User: A tryptophan stands out among the strand residues of this site on the gamma-glutamylcyclotransferase AIG2-like domain-containing protein from Desulfovibrio. How does a 68-residue minibinder meet it?

The target sequence: MMREPLLKVYGHVYPISDAFYADLDAACADALADDADEPVLCREGDMARVSFEGVYFPVDDVLAALARHLRPEHQGKLDVLDLENWRLTRHLFDQGRIRSSSAPLNNVLDYSGH

The starting binder: MSLLEQMEELEEKMAGYVAMIDEAEREYAGDPERLKELKREIAEGLFEVMREYNRVEGAYIRYYKRNQ

This is the structural model for those sequences.
Amino acid sequence: MMREPLLKVYGHVYPISDAFYADLDAACADALADDADEPVLCREGDMARVSFEGVYFPVDDVLAALARHLRPEHQGKLDVLDLENWRLTRHLFDQGRIRSSSAPLNNVLDYSGH
Amino acid sequence: MSLLEQMEELEEKMAGYVAMIDEAEREYAGDPERLKELKREIAEGLFEVMREYNRVEGAYIRYYKRNQ
């Protein structure tokens, strides 16, 4: 069987500026999504959303872009779901910094704030 | 339905998928190949819910937490 998507990335950041969005867009450019018709990054007013399913996502470049722009007022996250290794890595934006943690996918609700 | 209610409903769906994974791990502990296949099937449903949760959570932050 040909390869199925083993990597999914879902995230959002608020508020977004034109410069911040442009850096995120550039960082996402090398993503290899399975569905070329579905945008990996989109903007909904003053919020940016990442939605990726595929074989490669440039997580380090996106985290670097976030690190350049995040301020204490920013809220959001970037979740990296690795089906091959059965892991969720959650990158939370907190006080202008990125706080990362990883756990098995069984623990998805432990990160929702419940 | 409010955004908060939508998030709560999606969290219930995620809890359901997690319960299915936990049950599969107990039931198929002796059959690792079958367990891997079953977990992958359940995970596709879980991921669909997580994708929608990401959309709704972002909208919630945009509209409600900024104005508090």

Reply: Binder I21, K39 and A43 surround that tryptophan, target W86. The binder's first helix also lies against target N106 and L109, while its second runs across strands bearing Y10, H12 and L81. All structures and outcomes here come from computed models, not measurements. Each variant is compared with the baseline, the best design up to that point.

User: Binder V18 only grazes target N106 and V108. What does V18->T do?

Reply: It is predicted to be tolerated, with no gain, so the baseline stays. Threonine rests against target N106, while binder E44 loses its salt bridge to target K8. Similar size probably makes this an easy swap.

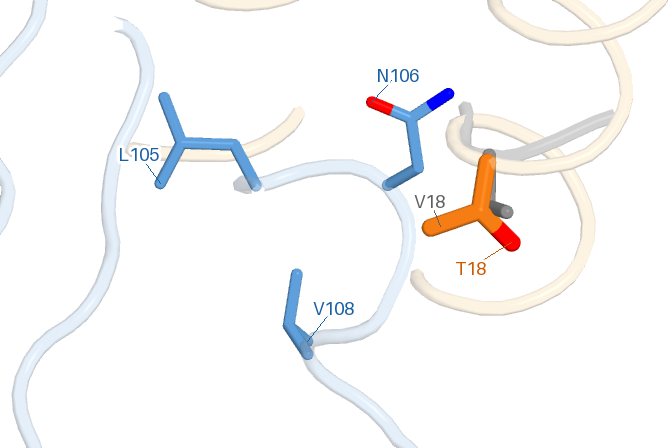
Binder V18->T near target L105, N106 and V108, with the old side chain gray, the new one orange and target residues blue. In every panel, a dashed line is a polar contact in that particular model; the description keeps to bonds found in a majority of the models.

User: What about E11->S, R51->F and G58->S together? E11 touches target L109 and hydrogen-bonds to H114, R51 lies on target Y10 and pairs with E53, and G58 skims target H12 and M47.

Reply: This variant is a much poorer predicted binder. Both serines make only faint contact, and phenylalanine keeps target Y10 but cannot pair with E53. Binder N54 also loses target G11. The lost polar contacts may explain it, though no mutation can be blamed individually.

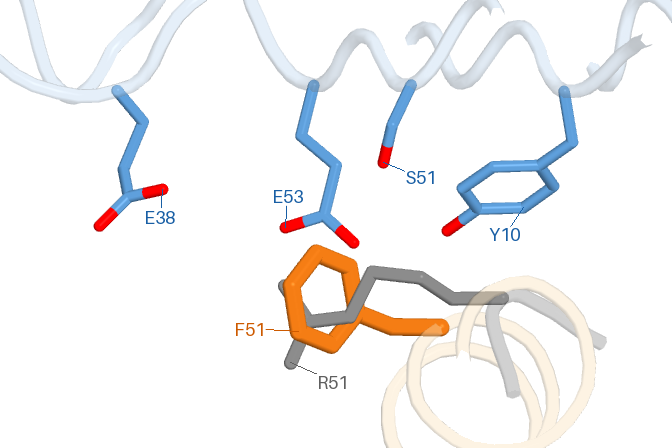
Binder R51->F beside target Y10, S51 and E53.

User: And R51->K alone, at that same contact with target Y10 and E53?

Reply: It is predicted to improve binding and becomes the baseline. Lysine likewise lays its hydrocarbon stem on the tyrosine and its charge by the glutamate. The contacts are unchanged, so they don't explain the gain.

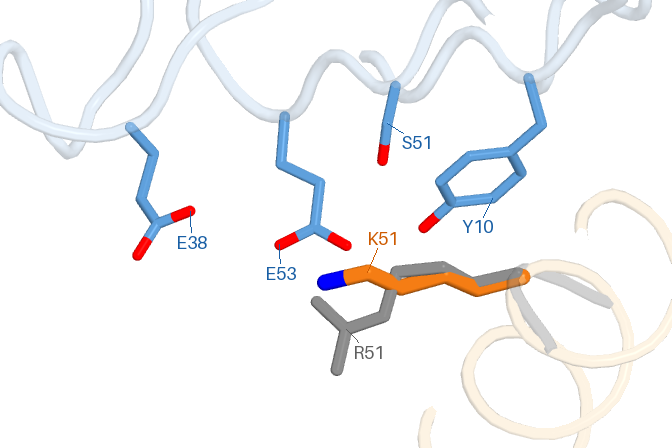
Binder R51->K beside target Y10, S51 and E53.

User: How do E11->W, F47->M and R55->D fare? E11 meets target L109, S112 and H114, F47 covers target K8, L81, L83 and L105, and R55 leans on target R49.

Reply: The variant is predicted to bind far more weakly. Tryptophan retains only target L109, and methionine no longer reaches L105. Aspartate forms a salt bridge with target R49, which apparently cannot offset the other changes.

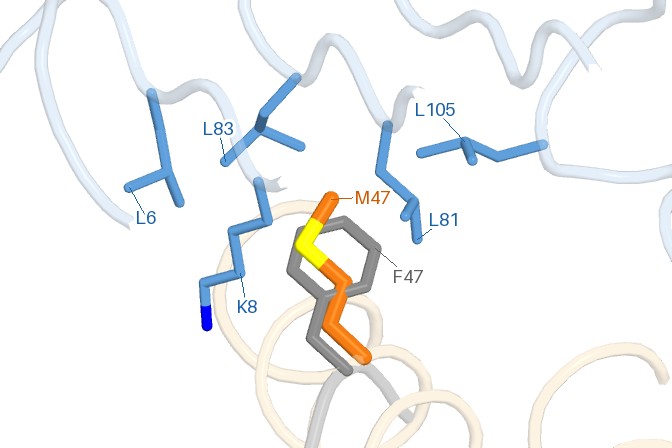
Binder F47->M among target K8, L81, L83 and L105.

User: Consider A15->L, R40->D and E57->K. A15 brushes target L109, R40 touches target L83 and pairs with E84, and E57 sits on target H12 and pairs with K77.

Reply: They are predicted to be severely damaging. No reliable bound arrangement emerges, so the new contacts are unknown. Both charge reversals would turn salt bridges into repulsions, a plausible cause.

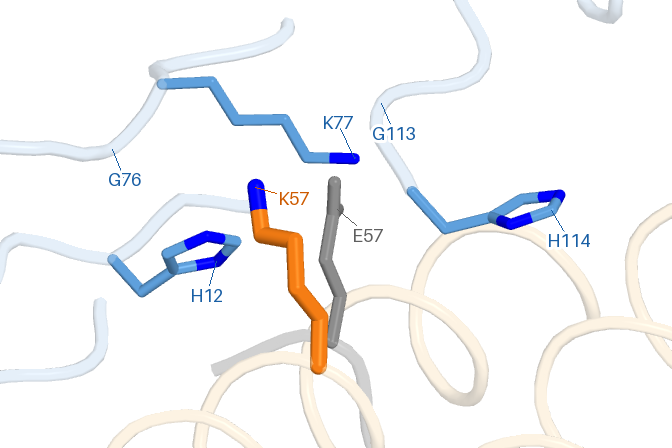
Binder E57->K near target H12 and K77, with the variant overlaid on the earlier design's pose.

User: What happens with I21->V and N54->D? I21 rests on target W86, while N54 lies against target Y10 and G11, hydrogen-bonding to the G11 backbone and H12.

Reply: This is a better predicted binder, and both mutations carry forward. Valine still touches target W86. Aspartate keeps the target Y10, G11 and H12 contacts, apart from the G11 hydrogen bond, and adds a salt bridge to target K77. Gaining a complementary charge with little change in shape is a likely benefit, although the two mutations aren't separated.

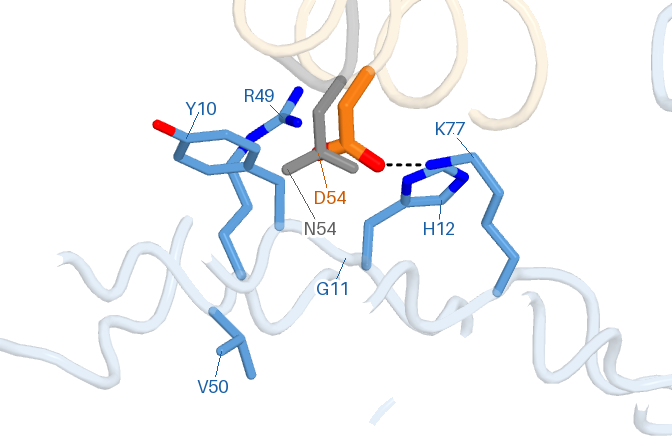
Binder N54->D among target Y10, G11, H12, R49 and K77.

User: Take V21->I, K51->R and I61->L. V21 touches target W86, K51 meets target Y10 and E53, and I61 lies on target Y14 and Q75.

Reply: Predicted binding is about the same, and the baseline stands. Isoleucine and leucine preserve their predecessors' contacts. Arginine keeps target Y10 without the E53 bridge, while binder D54 gains a hydrogen bond to the target G11 backbone. Undoing two earlier mutations costs little here, hinting that the retained D54 matters more.

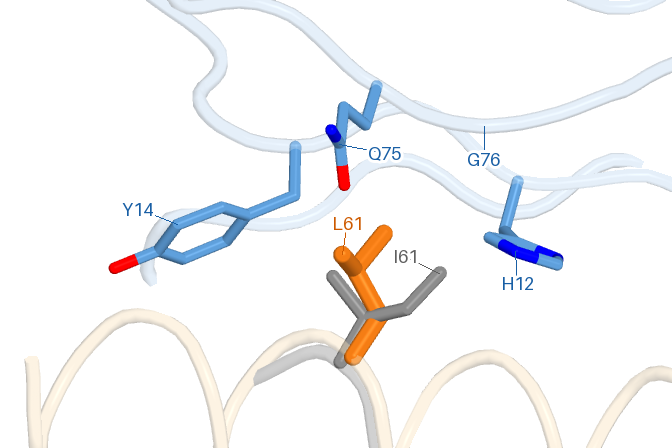
Binder I61->L near target H12, Y14 and Q75.

User: Binder R66 forms a salt bridge with target D46. What about R66->K?

Reply: The predicted effect is neutral, and it isn't adopted. Lysine finds no consistent partner, suggesting that this bridge near the binder's end contributes little.

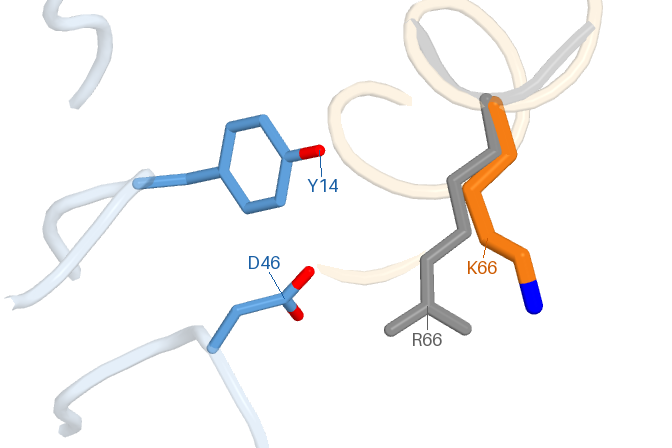
Binder R66->K near target Y14 and D46.

User: And A15->T, D54->Y and K65->R? A15 is just within reach of target L109, D54 engages target Y10, G11, H12, R49 and K77, and K65 rests on target Y14 and Q75.

Reply: They are predicted to impair binding greatly. Threonine settles on target L109, and arginine trades target Q75 for a bridge to D46. Tyrosine touches target Y10 and K77 and hydrogen-bonds to D79, but gives up the H12 bond and K77 salt bridge. A bulky neutral ring probably suits this spot poorly, though the other mutations may contribute.

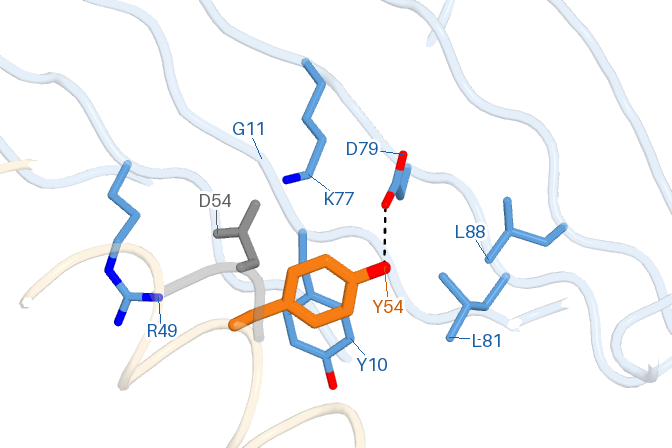
Binder D54->Y among target Y10, G11, K77 and D79.

User: Binder E11 now touches just target L109. What does E11->R change?

Reply: It is predicted to be tolerated without improving on the baseline, so E11 stays. Arginine keeps that contact and hydrogen-bonds to the target L109 backbone. Charge seems unimportant here.

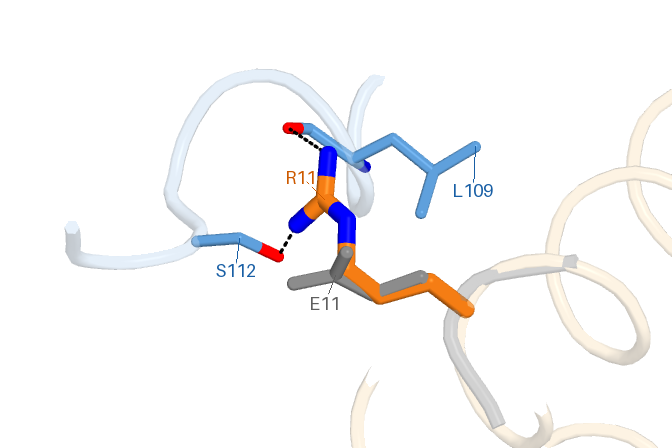
Binder E11->R near target L109 and S112.

User: Now K51->D, E57->R and I61->L. K51 contacts target Y10 and E53, E57 contacts target H12 and K77, and I61 contacts target Y14 and Q75.

Reply: Predicted binding is much weaker. The binder shifts position, both salt bridges disappear, and leucine keeps only target Q75. Aspartate scarcely reaches target Y10 and R49, and arginine merely grazes target G113. Since I61->L appeared in a tolerated variant, the reversed charges are the stronger suspects.

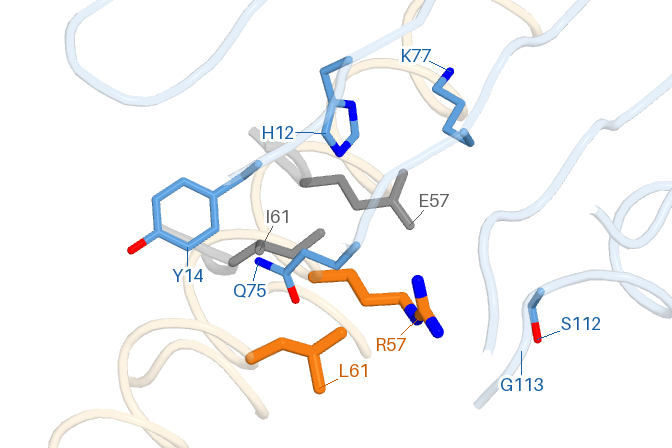
Binder E57->R and I61->L near target H12, Y14, Q75, K77 and G113.

User: How about M14->I, D22->N and M50->N? M14 covers target V108 and L109, D22 hydrogen-bonds to target N106, and M50 nestles among target L81, L88 and V108.

Reply: The result is a far poorer predicted binder. I14 and N22 preserve the old contacts, but N50 keeps only target L81. That points, without proof, to a short polar side chain failing to fill a hydrophobic patch.

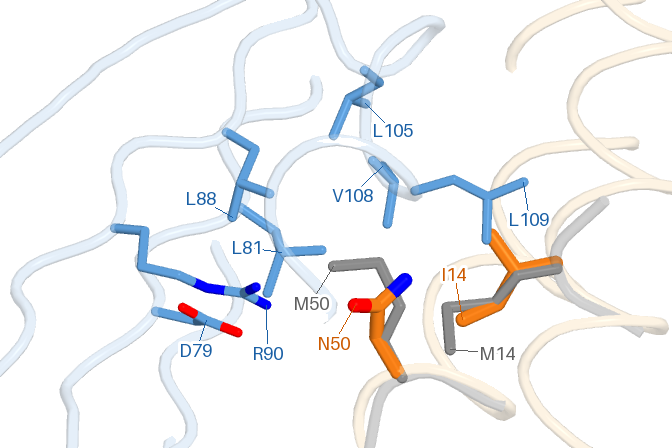
Binder M50->N and M14->I near target L81, L88, V108 and L109.

User: Binder G58 lightly touches target H12, M47 and R49. What does G58->W do alone?

Reply: It is predicted to be highly damaging. Tryptophan presses against those residues and target E44, but binder D54 loses its target G11 contact and H12 hydrogen bond, and binder M50 leaves target L88. The ring probably props the helix away, so its added contacts come at the expense of more useful ones.

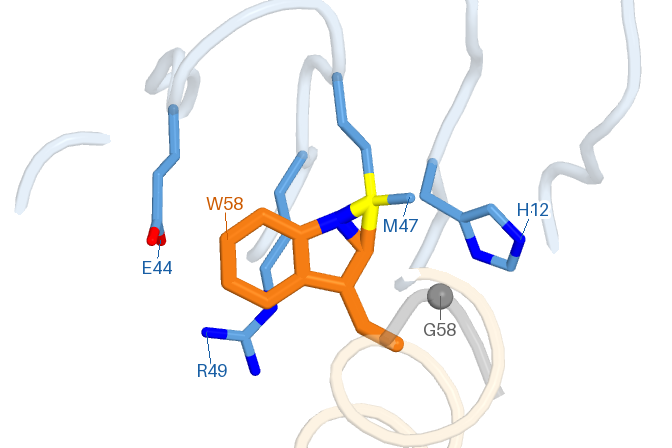
Binder G58->W against target H12, E44, M47 and R49.

User: And L46->V, D54->E and G58->L? L46 grazes target V108, D54 joins target Y10, G11, H12, R49 and K77, and G58 sits close to target H12, M47 and R49.

Reply: This combination is predicted to impair binding severely. The model gives no trustworthy placement, leaving no contacts to interpret. Larger side chains at 54 and 58, a helical turn apart, may crowd the target's strands.

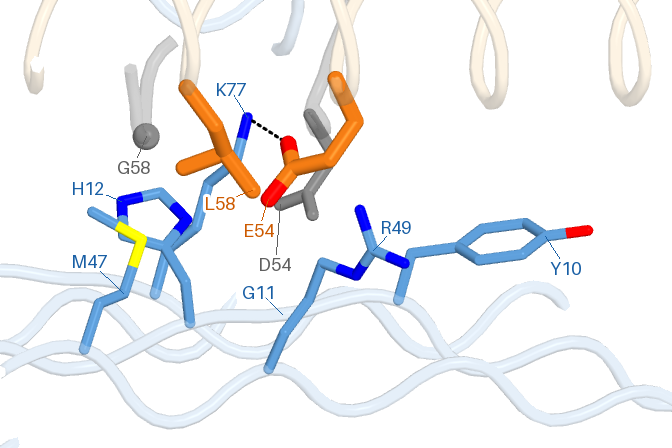
Binder D54->E and G58->L with target Y10, H12, M47, R49 and K77.

User: What of E44->V, F47->T and R66->E? Binder E44 lies near the like-charged target E4, F47 covers target K8, L81, L83 and L105, and R66 pairs with target D46.

Reply: The set is predicted to be advantageous and becomes the baseline. Valine rests against target E4, removing a likely repulsion. Threonine hydrogen-bonds to target K8 and keeps L81 and L83, while binder L46 picks up target L105. Glutamate only brushes target Y14, and the bridges to target D46 are lost. Better chemical matching at 44 and 47 could explain the gain, but neither is tested alone.

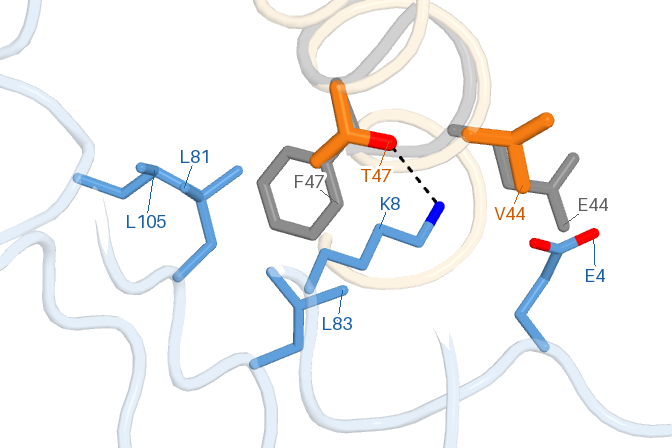
Binder F47->T and E44->V among target E4, K8, L81, L83 and L105.

User: What do A15->M, G58->D and I61->L give? A15 skims target L109, G58 skims target H12, M47 and R49, and I61 lies on target Y14, M47 and Q75.

Reply: The variant is predicted to bind much more weakly. Methionine reaches target L109 and aspartate meets target Y14, but leucine has no lasting contact, and binder T47 loses target L81 and L83. A side chain at 58 may again displace the helix, though the effects can't be separated.

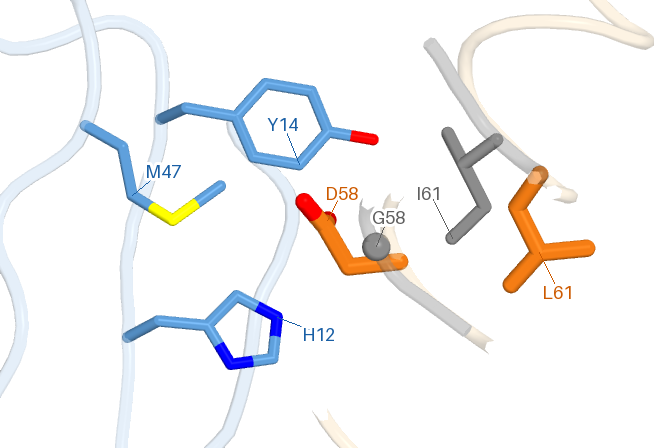
Binder I61->L and G58->D near target H12, Y14 and M47, with the old binder overlaid on the new pose.

User: Which design comes out best overall?

Reply: The one carrying I21->V, E44->V, F47->T, R51->K, N54->D and R66->E. It is a far better predicted binder than the start, with a confidently modelled interface.

Its sequence: MSLLEQMEELEEKMAGYVAMVDEAEREYAGDPERLKELKREIAVGLTEVMKEYDRVEGAYIRYYKENQ

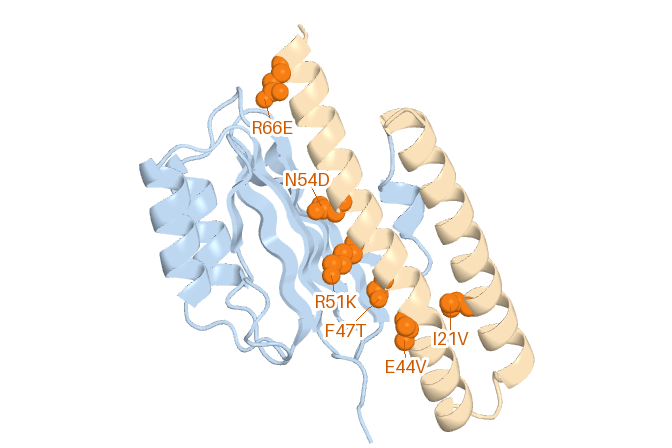
The whole final complex, target pale blue and binder pale orange, with side chains that differ from the start as orange spheres.

User: So what does this target want from a binder?

Reply: The predictions favor matched charges along the second helix: lysine at 51 by target Y10 and E53, aspartate at 54 and glutamate at 57 by target H12 and K77, and arginine at 40 by target E84. They favor glycine at 58, where every variant carrying a larger residue fares much worse.

Hydrophobic contact comes from binder M50 on target L81, L88, L105 and V108, M14 on target V108 and L109, V21 and A43 on target W86, and I61 on target Y14. Neutral V44 and hydrogen-bonding T47 appear to suit target E4 and K8. Binder positions 11, 18 and 66 tolerate some substitution.

The changes to avoid, mostly inferred from combined mutations, are charge reversals at 40, 51 and 57, a short polar residue at 50, and added bulk at 54 or 58.